Client: What chemical problem does this site on the Bacteroidia nucleotidyltransferase pose?

Consultant: A binder has to cover a mostly helical surface that mixes greasy and aromatic side chains with charges of both signs, without stranding those charges away from water. All structures and outcomes here come from prediction, and none from a binding measurement.

Client: The target is: MREDAKDQTRLLHILEAIDNICEFTEGVSFNEYKSNKILRFAIIKNLEIVGEAAYLITKTFRSSYPEIEWDAMIGMRHVLVHGYYQIKDEIVWATIQTELVPLKEKIKQCQTKDSVTNEN

The starting minibinder, 70 residues long, is: MSPFEQLNEEEQREVGRKFFKLLRDYLEAYKEEHGDDYPDLEHSEAMIQLFRELHEEQDGLPEEILEARQ

Folding the sequences together gives this model.
């Protein structure tokens, strides 16, 4: 099967990971987030999934949708995997509060339209 | 109260937006140096250093917000 077919699966993984984070943080205050290590690890894991899936999407697909912040997603994974002790919990919290929903909407818009024509 | 908690709601949102932009900018700089290839996990220290250099060149996050104590 072509690598393009795997791009759609990777988009689904990103969407599912964002949905998980939104679900985990529904009704959660910042203070609750700071005091709940298990929640923070779950959030970090899902952000790593986002970055890994974004990394594995083909360069052709990523180039077709420059409005999507592919590099930010990929960079997030690298910073969090090795540097999450160096990145304050506040920064992670602020980022998920402001960037995940707009990102999800952009990804949903590109998800199914690509499968029809392959405009490359 | 931490410096982040002293910020108002809009300022807190701006931290998130600036951090996401900084992540994007550092990977663009990395790719210019190393070709169209993303860093792997063992390059994390160099990435954090490049991240800070870009932060200082841009109107970015305060150092104490970006980094906890090593």
């Amino acid at each position: 099967m072509r690598e393009d077919a795997k791009d759609q699966t990777r988009l689904l993984h990103i969407l599912e990971a964002i949905d998980n984070i939104c679900e985990f943080t529904e009704g959660v205050s910042f203070n609750e987030y700071k005091s709940n290590k298990i929640l923070r690890f779950a959030i970090i894991k899902n952000l790593e999934i986002v970055g890994e899936a974004a990394y594995l999407i083909t360069k052709t697909f990523r180039s077709s949708y420059p409005e999507i912040e592919w590099d930010a997603m990929i960079g997030m994974r690298h910073v969090l995997v090795h540097g999450y002790y160096q990145i304050k919990d506040e920064i992670v919290w602020a980022t998920i509060q402001t960037e995940l929903v707009p990102l999800k909407e952009k990804i949903k818009q590109c998800q199914t339209k690509d499968s029809v024509t392959n405009e490359n | 109260m931490s410096p982040f908690e002293q910020l108002n709601e809009e300022e807190q949102r701006e931290v998130g937006r600036k951090f996401f932009k900084l992540l994007r900018d550092y990977l663009e700089a990395y790719k210019e140096e190393h070709g169209d290839d993303y860093p792997d996990l063992e390059h994390s220290e160099a990435m954090i250093q490049l991240f800070r250099e870009l932060h200082e060149e841009q109107d970015g996050l305060p150092e104490e917000i970006l980094e906890a104590r090593q």

What happens with proline in place of the binder's Tyr38?

Consultant: It is predicted to improve binding, and is carried forward. This loop tyrosine lay against the target's Tyr55, Arg62 and Ile74 and hydrogen-bonded to Asp71, whereas proline touches His78. The binder's Asp37 and Asp40 gain salt bridges to target Arg62 and Arg77, so proline may shape the loop to present those acids.

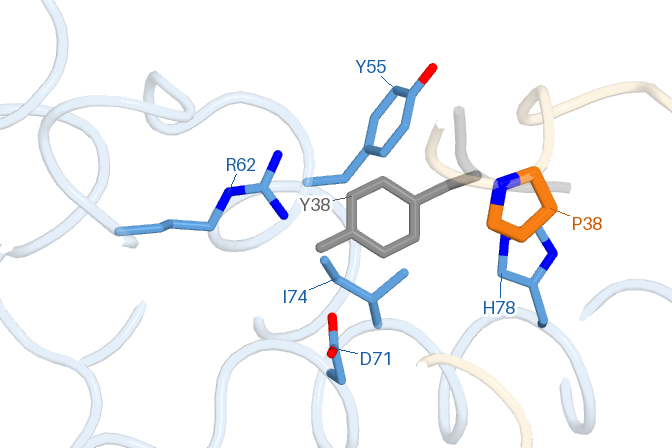
Proline in place of Tyr38 near target Tyr55, Arg62, Asp71, Ile74 and His78, with the old side chain gray, the new orange and the target blue. Here and below, any dashes link polar atoms that lie close in one sampled model; the description keeps to bonds found in a majority of the models.

Client: And phenylalanine in place of His55, in the binder's second helix?

Consultant: That scores far below the best design so far. Histidine rested against the target's Tyr85, but the mutant has no reliable placement, so its contacts offer no explanation.

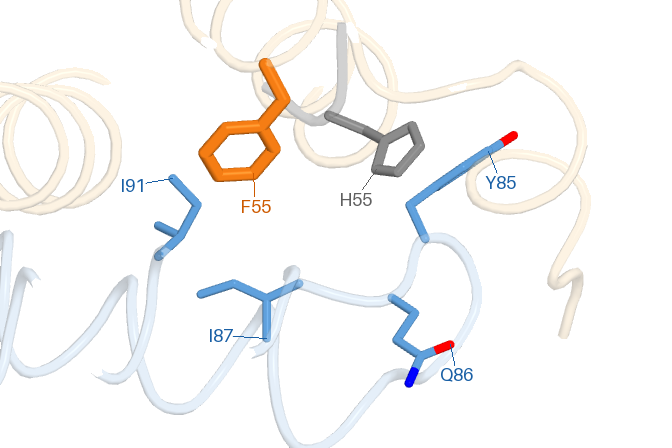
Phenylalanine in place of His55, overlaid on the earlier pose beside target Tyr85, Gln86 and Ile87.

Client: What about asparagine in place of Phe4, histidine in place of Arg13 and leucine in place of Ile48?

Consultant: Together they are computed to be strongly unfavorable, and the docking becomes uncertain. Phe4 covered the target's Phe30, Glu90 and Ala94, Arg13 met Thr98, and Ile48 met Tyr84. Losing the aromatic cover may hurt, but no single replacement can be blamed.

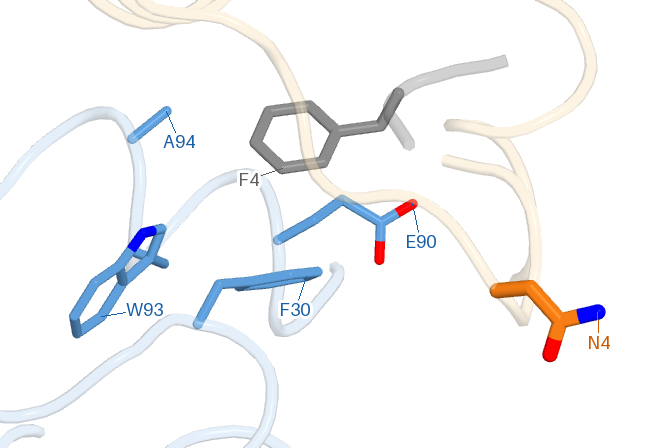
Asparagine in place of Phe4, overlaid on the earlier pose near target Phe30, Glu90 and Ala94.

Client: How does tyrosine in place of Leu23 fare?

Consultant: It is expected to be a much weaker binder, with no dependable pose. From the first helix, leucine fits against the target's Ala72, Gly75, Met76 and Val79. Alanine and glycine let a helix approach closely, probably leaving little room for a ring.

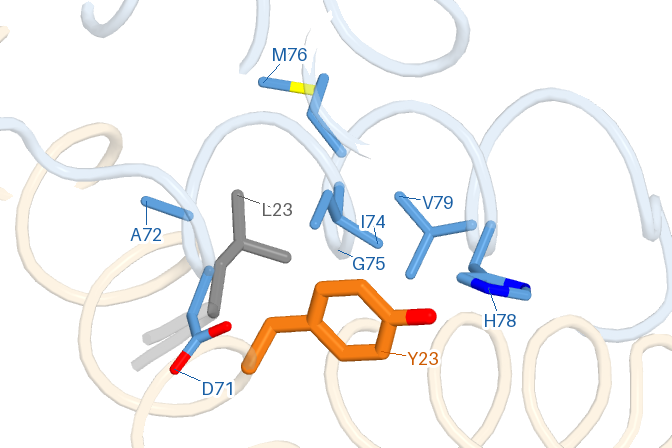
Tyrosine in place of Leu23, overlaid on the earlier pose near target Ala72, Gly75, Met76 and Val79.

Client: And phenylalanine in place of Leu23?

Consultant: It too comes out far behind in the prediction, without a settled position on that patch. Phenylalanine lacks tyrosine's hydroxyl, which points to ring size or shape as the trouble.

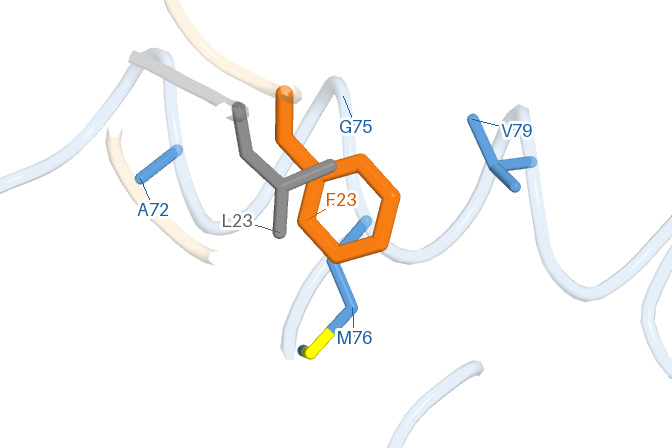
Phenylalanine in place of Leu23, with target Ala72, Gly75, Met76 and Val79.

Client: What does leucine in place of His55 do?

Consultant: It is predicted to impair binding. Histidine's contact with target Tyr85 goes, and leucine finds no lasting partner. The binder's Phe51 also leaves His78 and His82, and its Gln58 leaves Ile87, suggesting that the second helix sits less snugly.

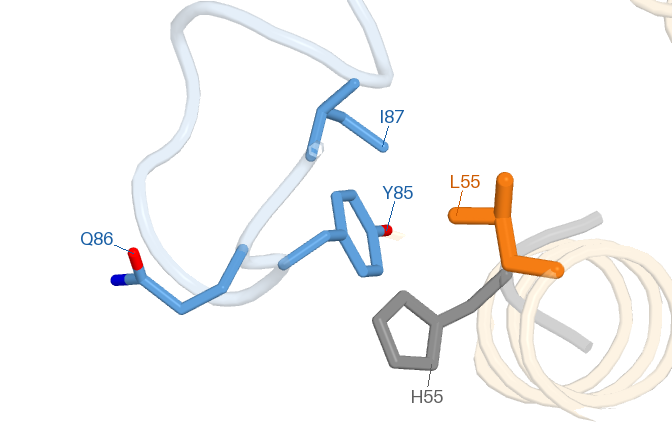
Leucine in place of His55 near target Tyr85, Gln86 and Ile87.

Client: Take tryptophan in place of Leu23, tyrosine in place of Arg24 and valine in place of His43.

Consultant: That mutant scores far below the best design so far and cannot be placed with confidence. Besides Leu23's fit, it puts at risk Arg24's contact with target Ala72 and His43's hydrogen bonds to His82 and Tyr84. Crowding at position 23 would match the other rings, though these effects cannot be separated.

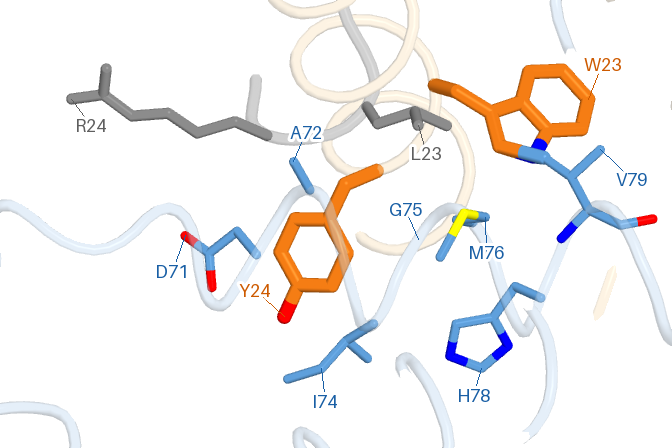
Tryptophan in place of Leu23 and tyrosine in place of Arg24, near target Asp71, Ala72, Gly75 and Met76.

Client: What about lysine in place of Gly60?

Consultant: It is computed to be favorable and is kept. Neither residue holds a contact with the target, so the benefit is presumably indirect, perhaps because lysine suits a helix better than glycine. The binder's Leu41 now meets target Val81, while its Gln58 stops leaning on Lys88 and hydrogen-bonds to the Gln86 backbone.

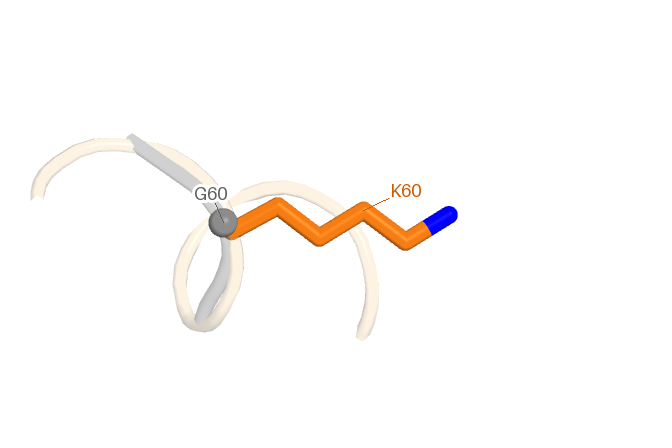
Lysine in place of Gly60, with no target residue near enough to draw.

Client: And lysine in place of Tyr26, aspartate in place of His43 and phenylalanine in place of His55?

Consultant: The trio comes out ahead in the prediction and joins the best design so far. Positions 26 and 43 have no persistent target contact just before or after. Position 55, by now touching only target Gln86, spreads across Val79, Gly83, Gln86 and Ile87. That largely nonpolar patch suits a ring, yet the same replacement fared badly alone in an earlier background, so its value seems to depend on context.

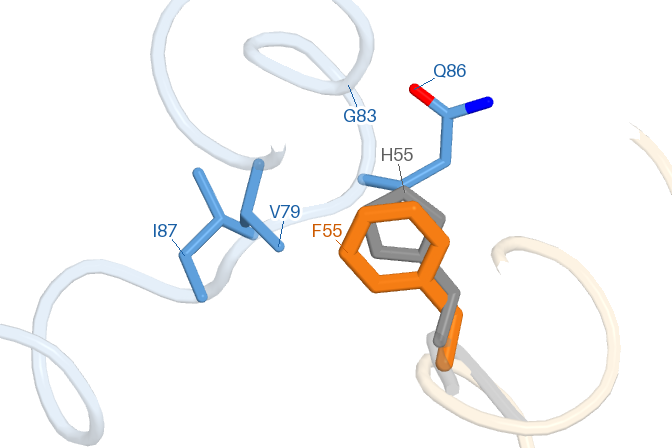
Phenylalanine in place of His55 with target Val79, Gly83, Gln86 and Ile87.

Client: How about histidine in place of Pro38?

Consultant: It is expected to be a weaker binder. Proline's contact with target His78 gives way to a hydrogen bond to Asp71, and the binder's Leu27 slips off Asp71 and Gly75. Tyrosine also bonded to Asp71 and also trailed proline, so loop shape may matter more than that bond.

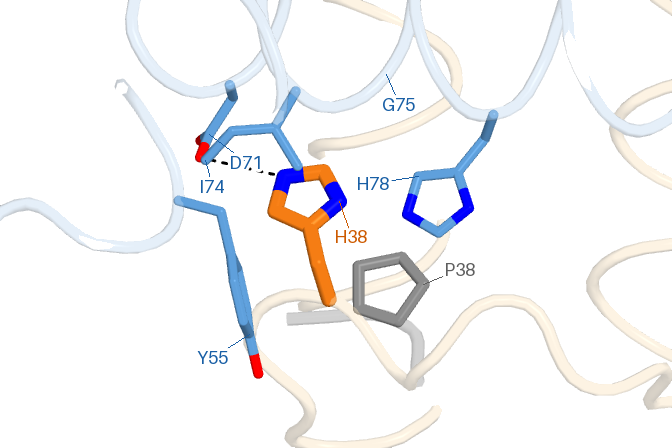
Histidine in place of Pro38 near target Asp71, Gly75 and His78.

Client: And arginine in place of Phe20?

Consultant: That is computed to be unfavorable. The ring spanned the target's Glu69, Ala72, Thr95 and Glu99. Arginine forms a salt bridge with Glu69 and still reaches Ala72 and Glu99, but loses Thr95. An exposed ion pair apparently does not repay the lost broad, flat contact.

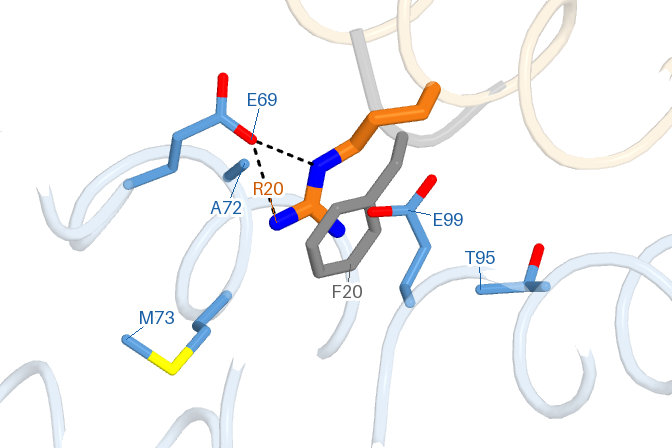
Arginine in place of Phe20 beside target Glu69, Ala72, Thr95 and Glu99.

Client: What follows from tryptophan in place of Gln58?

Consultant: It is predicted to impair binding severely. Glutamine hydrogen-bonded to the backbone of target Gln86 and Lys88 and touched Ile87 and Ile91. Tryptophan lies against Glu90, Ile91 and Ala94, while the binder's Val15 loses Ala94 and its Phe19 loses Met76 and Ile87. The bulky ring seems to displace the first helix.

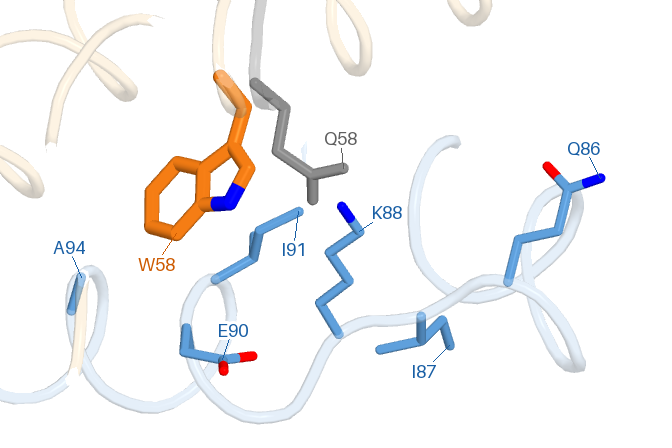
Tryptophan in place of Gln58 near target Gln86, Lys88, Glu90, Ile91 and Ala94.

Client: And glutamine in place of Asp37?

Consultant: It scores below the best design so far. Aspartate touched target Tyr55 and paired with Arg62, despite the like charge of Asp71 nearby. Neutral glutamine keeps neither contact, and the binder's Asp36 loses its salt bridge to Lys59. Negative charge probably anchors this loop.

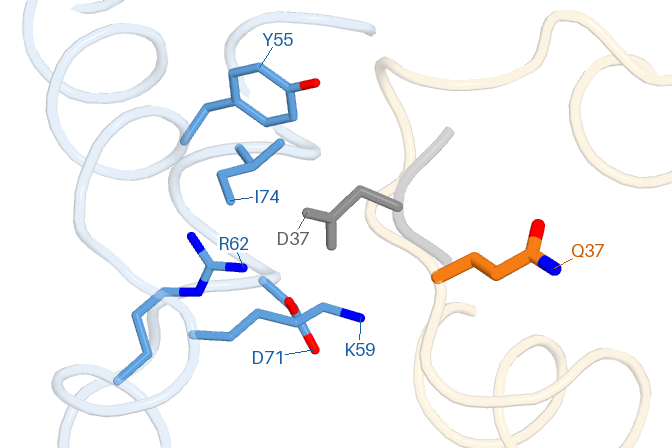
Glutamine in place of Asp37 near target Tyr55, Lys59, Arg62 and Asp71.

Client: Consider leucine in place of Phe4, isoleucine in place of Arg17 and arginine in place of Phe51.

Consultant: The combination comes out behind in the prediction. Isoleucine settles against target Thr98, which Arg17 only grazed. But position 4 loses Phe30 and Ala94, keeping Glu90, and position 51 loses His78 and Val79, keeping His82. Reduced aromatic coverage is a plausible cause, though neither loss is isolated.

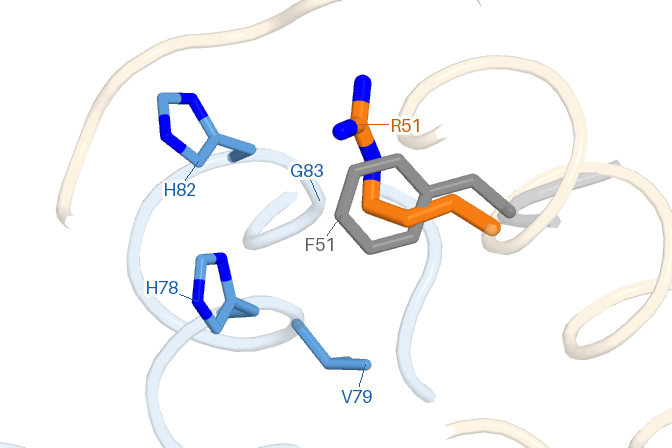
Arginine in place of Phe51 with target His78, Val79 and His82.

Client: What of leucine in place of Phe4, aspartate in place of Phe19 and alanine in place of Asp40?

Consultant: This is expected to be a far weaker binder, and no trustworthy pose emerges. Phe19 sat among the target's Met76, Ile87 and Ile91, where burying a charge should be costly. Alanine cannot keep Asp40's salt bridge to Arg77, and the ring over Phe30 is gone too. Any of these could contribute.

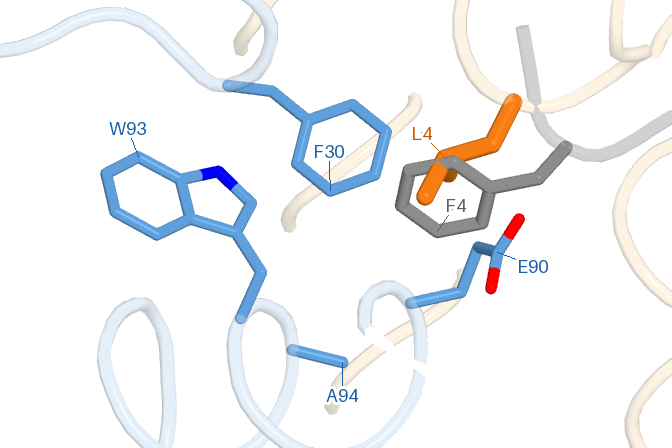
Leucine in place of Phe4 near target Phe30, Glu90 and Ala94.

Client: And threonine in place of Phe20?

Consultant: It is computed to be unfavorable. Threonine hydrogen-bonds to target Glu99 but gives up Glu69, Ala72 and Thr95, while the binder's Leu23 loses Ala72 and its Leu27 loses Gly75. As with arginine, a polar bond seems a poor trade for the ring.

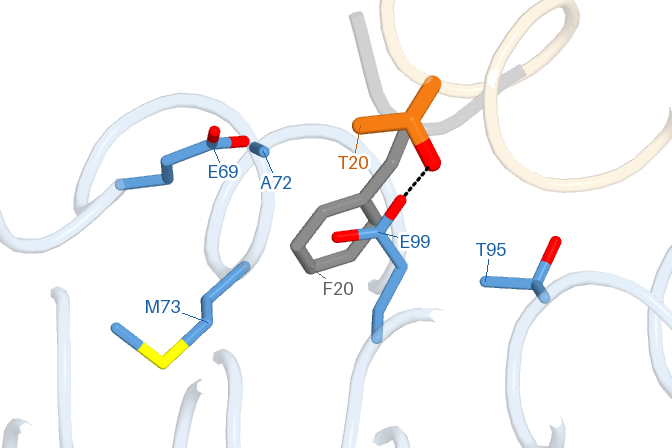
Threonine in place of Phe20 beside target Glu69, Ala72, Thr95 and Glu99.

Client: How does methionine in place of Gln58 do?

Consultant: It is predicted to improve binding and is retained. Methionine gives up glutamine's backbone hydrogen bonds and only brushes target Ile91, so its own contacts do not explain the gain. The binder's Phe19, Leu23 and Arg24 pick up Thr95, Val79 and Ala72, respectively. Unlike tryptophan, a slim, flexible chain may let the first helix settle.

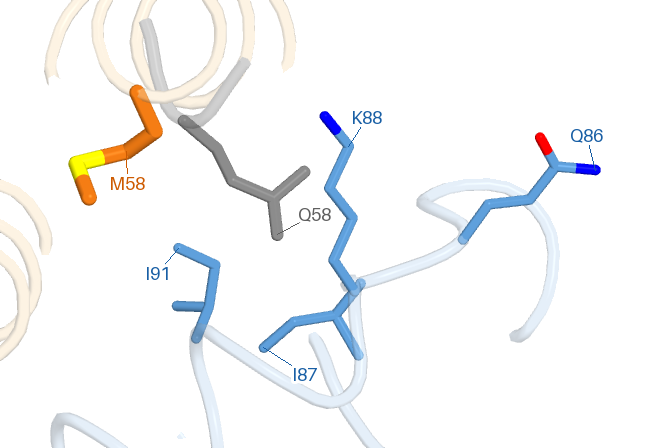
Methionine in place of Gln58 near target Gln86, Ile87, Lys88 and Ile91.

Client: And alanine in place of Arg13, tyrosine in place of Arg17 and methionine in place of Phe19?

Consultant: They come out far behind in the prediction. Position 13's contact with target Thr98 fades, and position 17 still only skims Thr98 and Glu99. Methionine keeps Met76 and Ile91 but misses Ile87 and Thr95, perhaps underfilling the space. The binder's Asp43 also loses hydrogen bonds it had acquired to His78 and Tyr84. The blame cannot be divided.

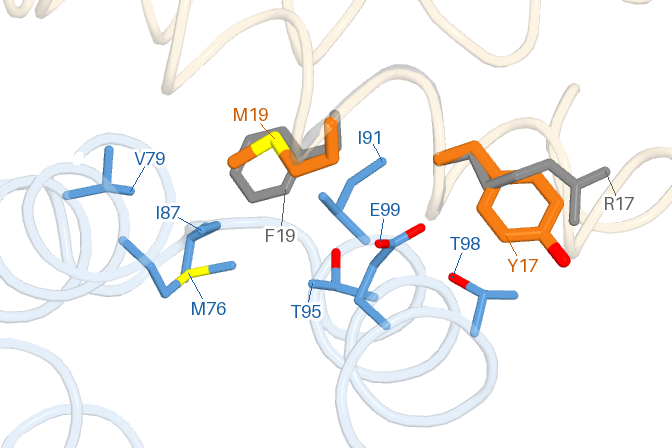
Methionine in place of Phe19 and tyrosine in place of Arg17, near target Met76, Ile87, Ile91, Thr95 and Thr98.

Client: What about threonine in place of Arg17, tryptophan in place of Met47 and tryptophan in place of Ile48?

Consultant: That mutant scores far below the best design so far, despite new contacts. Threonine hydrogen-bonds to target Glu99, position 47 extends from His78 to Ile74 and His82, and position 48 moves from Tyr84 to Gln86. The binder's Leu23 loses Val79, and Asp37 takes over Lys59 from Asp36. The large rings may shift the whole binder, though that is uncertain.

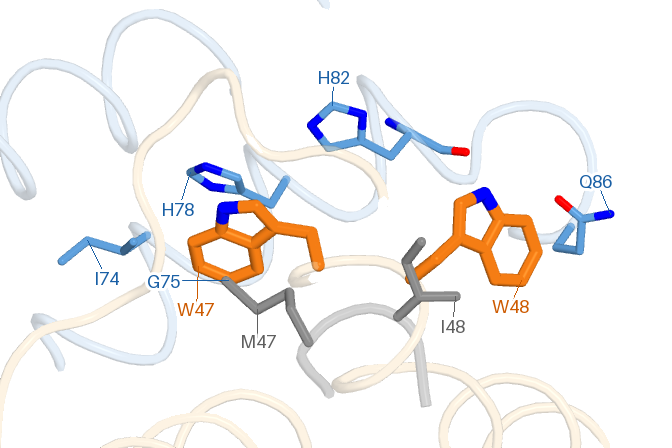
Tryptophan in place of both Met47 and Ile48, with the old binder overlaid on the new pose near target Ile74, His78, His82 and Gln86.

Client: Which design is best overall?

Consultant: The one carrying Lys26, Pro38, Asp43, Phe55, Met58 and Lys60. It is expected to be a much stronger binder than the start, and its interface is modelled with confidence.

Its sequence is: MSPFEQLNEEEQREVGRKFFKLLRDKLEAYKEEHGDDPPDLEDSEAMIQLFRELFEEMDKLPEEILEARQ

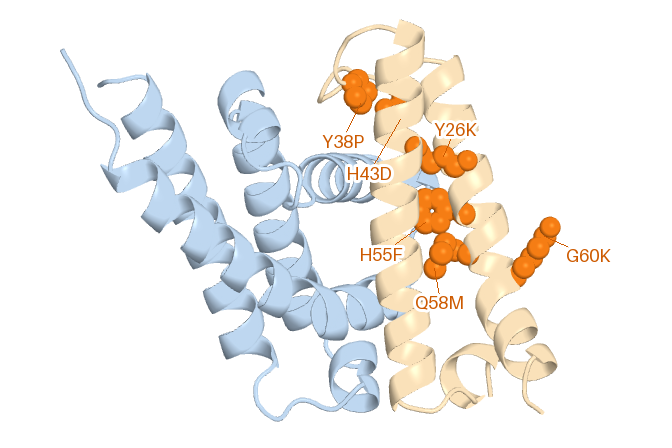
The final complex, with the target pale blue, the binder pale orange and side chains that differ from the start as orange spheres.

Client: So what does this target want from a binder?

Consultant: The predictions favor a closely fitted nonpolar core. On the binder, that means leucine at 23 against target Ala72, Gly75 and Met76, and phenylalanine at 20 across Ala72 and Thr95. The best design also has phenylalanines at 4, 19, 51 and 55, covering the target's Phe30, Ile91, His78 and Val79, although support for those comes from combined replacements.

At the rim, they favor an acidic loop, with binder Asp36, Asp37 and Asp40 facing target Lys59, Arg62 and Arg77, and proline at 38. Binder Asp43 ends up hydrogen-bonded to His78, Tyr84 and Tyr85, while methionine suits 58 and lysine suits 60, probably indirectly. The predictions argue against rings at 23, tryptophan at 58, removing the charge at 37, and trading the ring at 20 for a polar bond.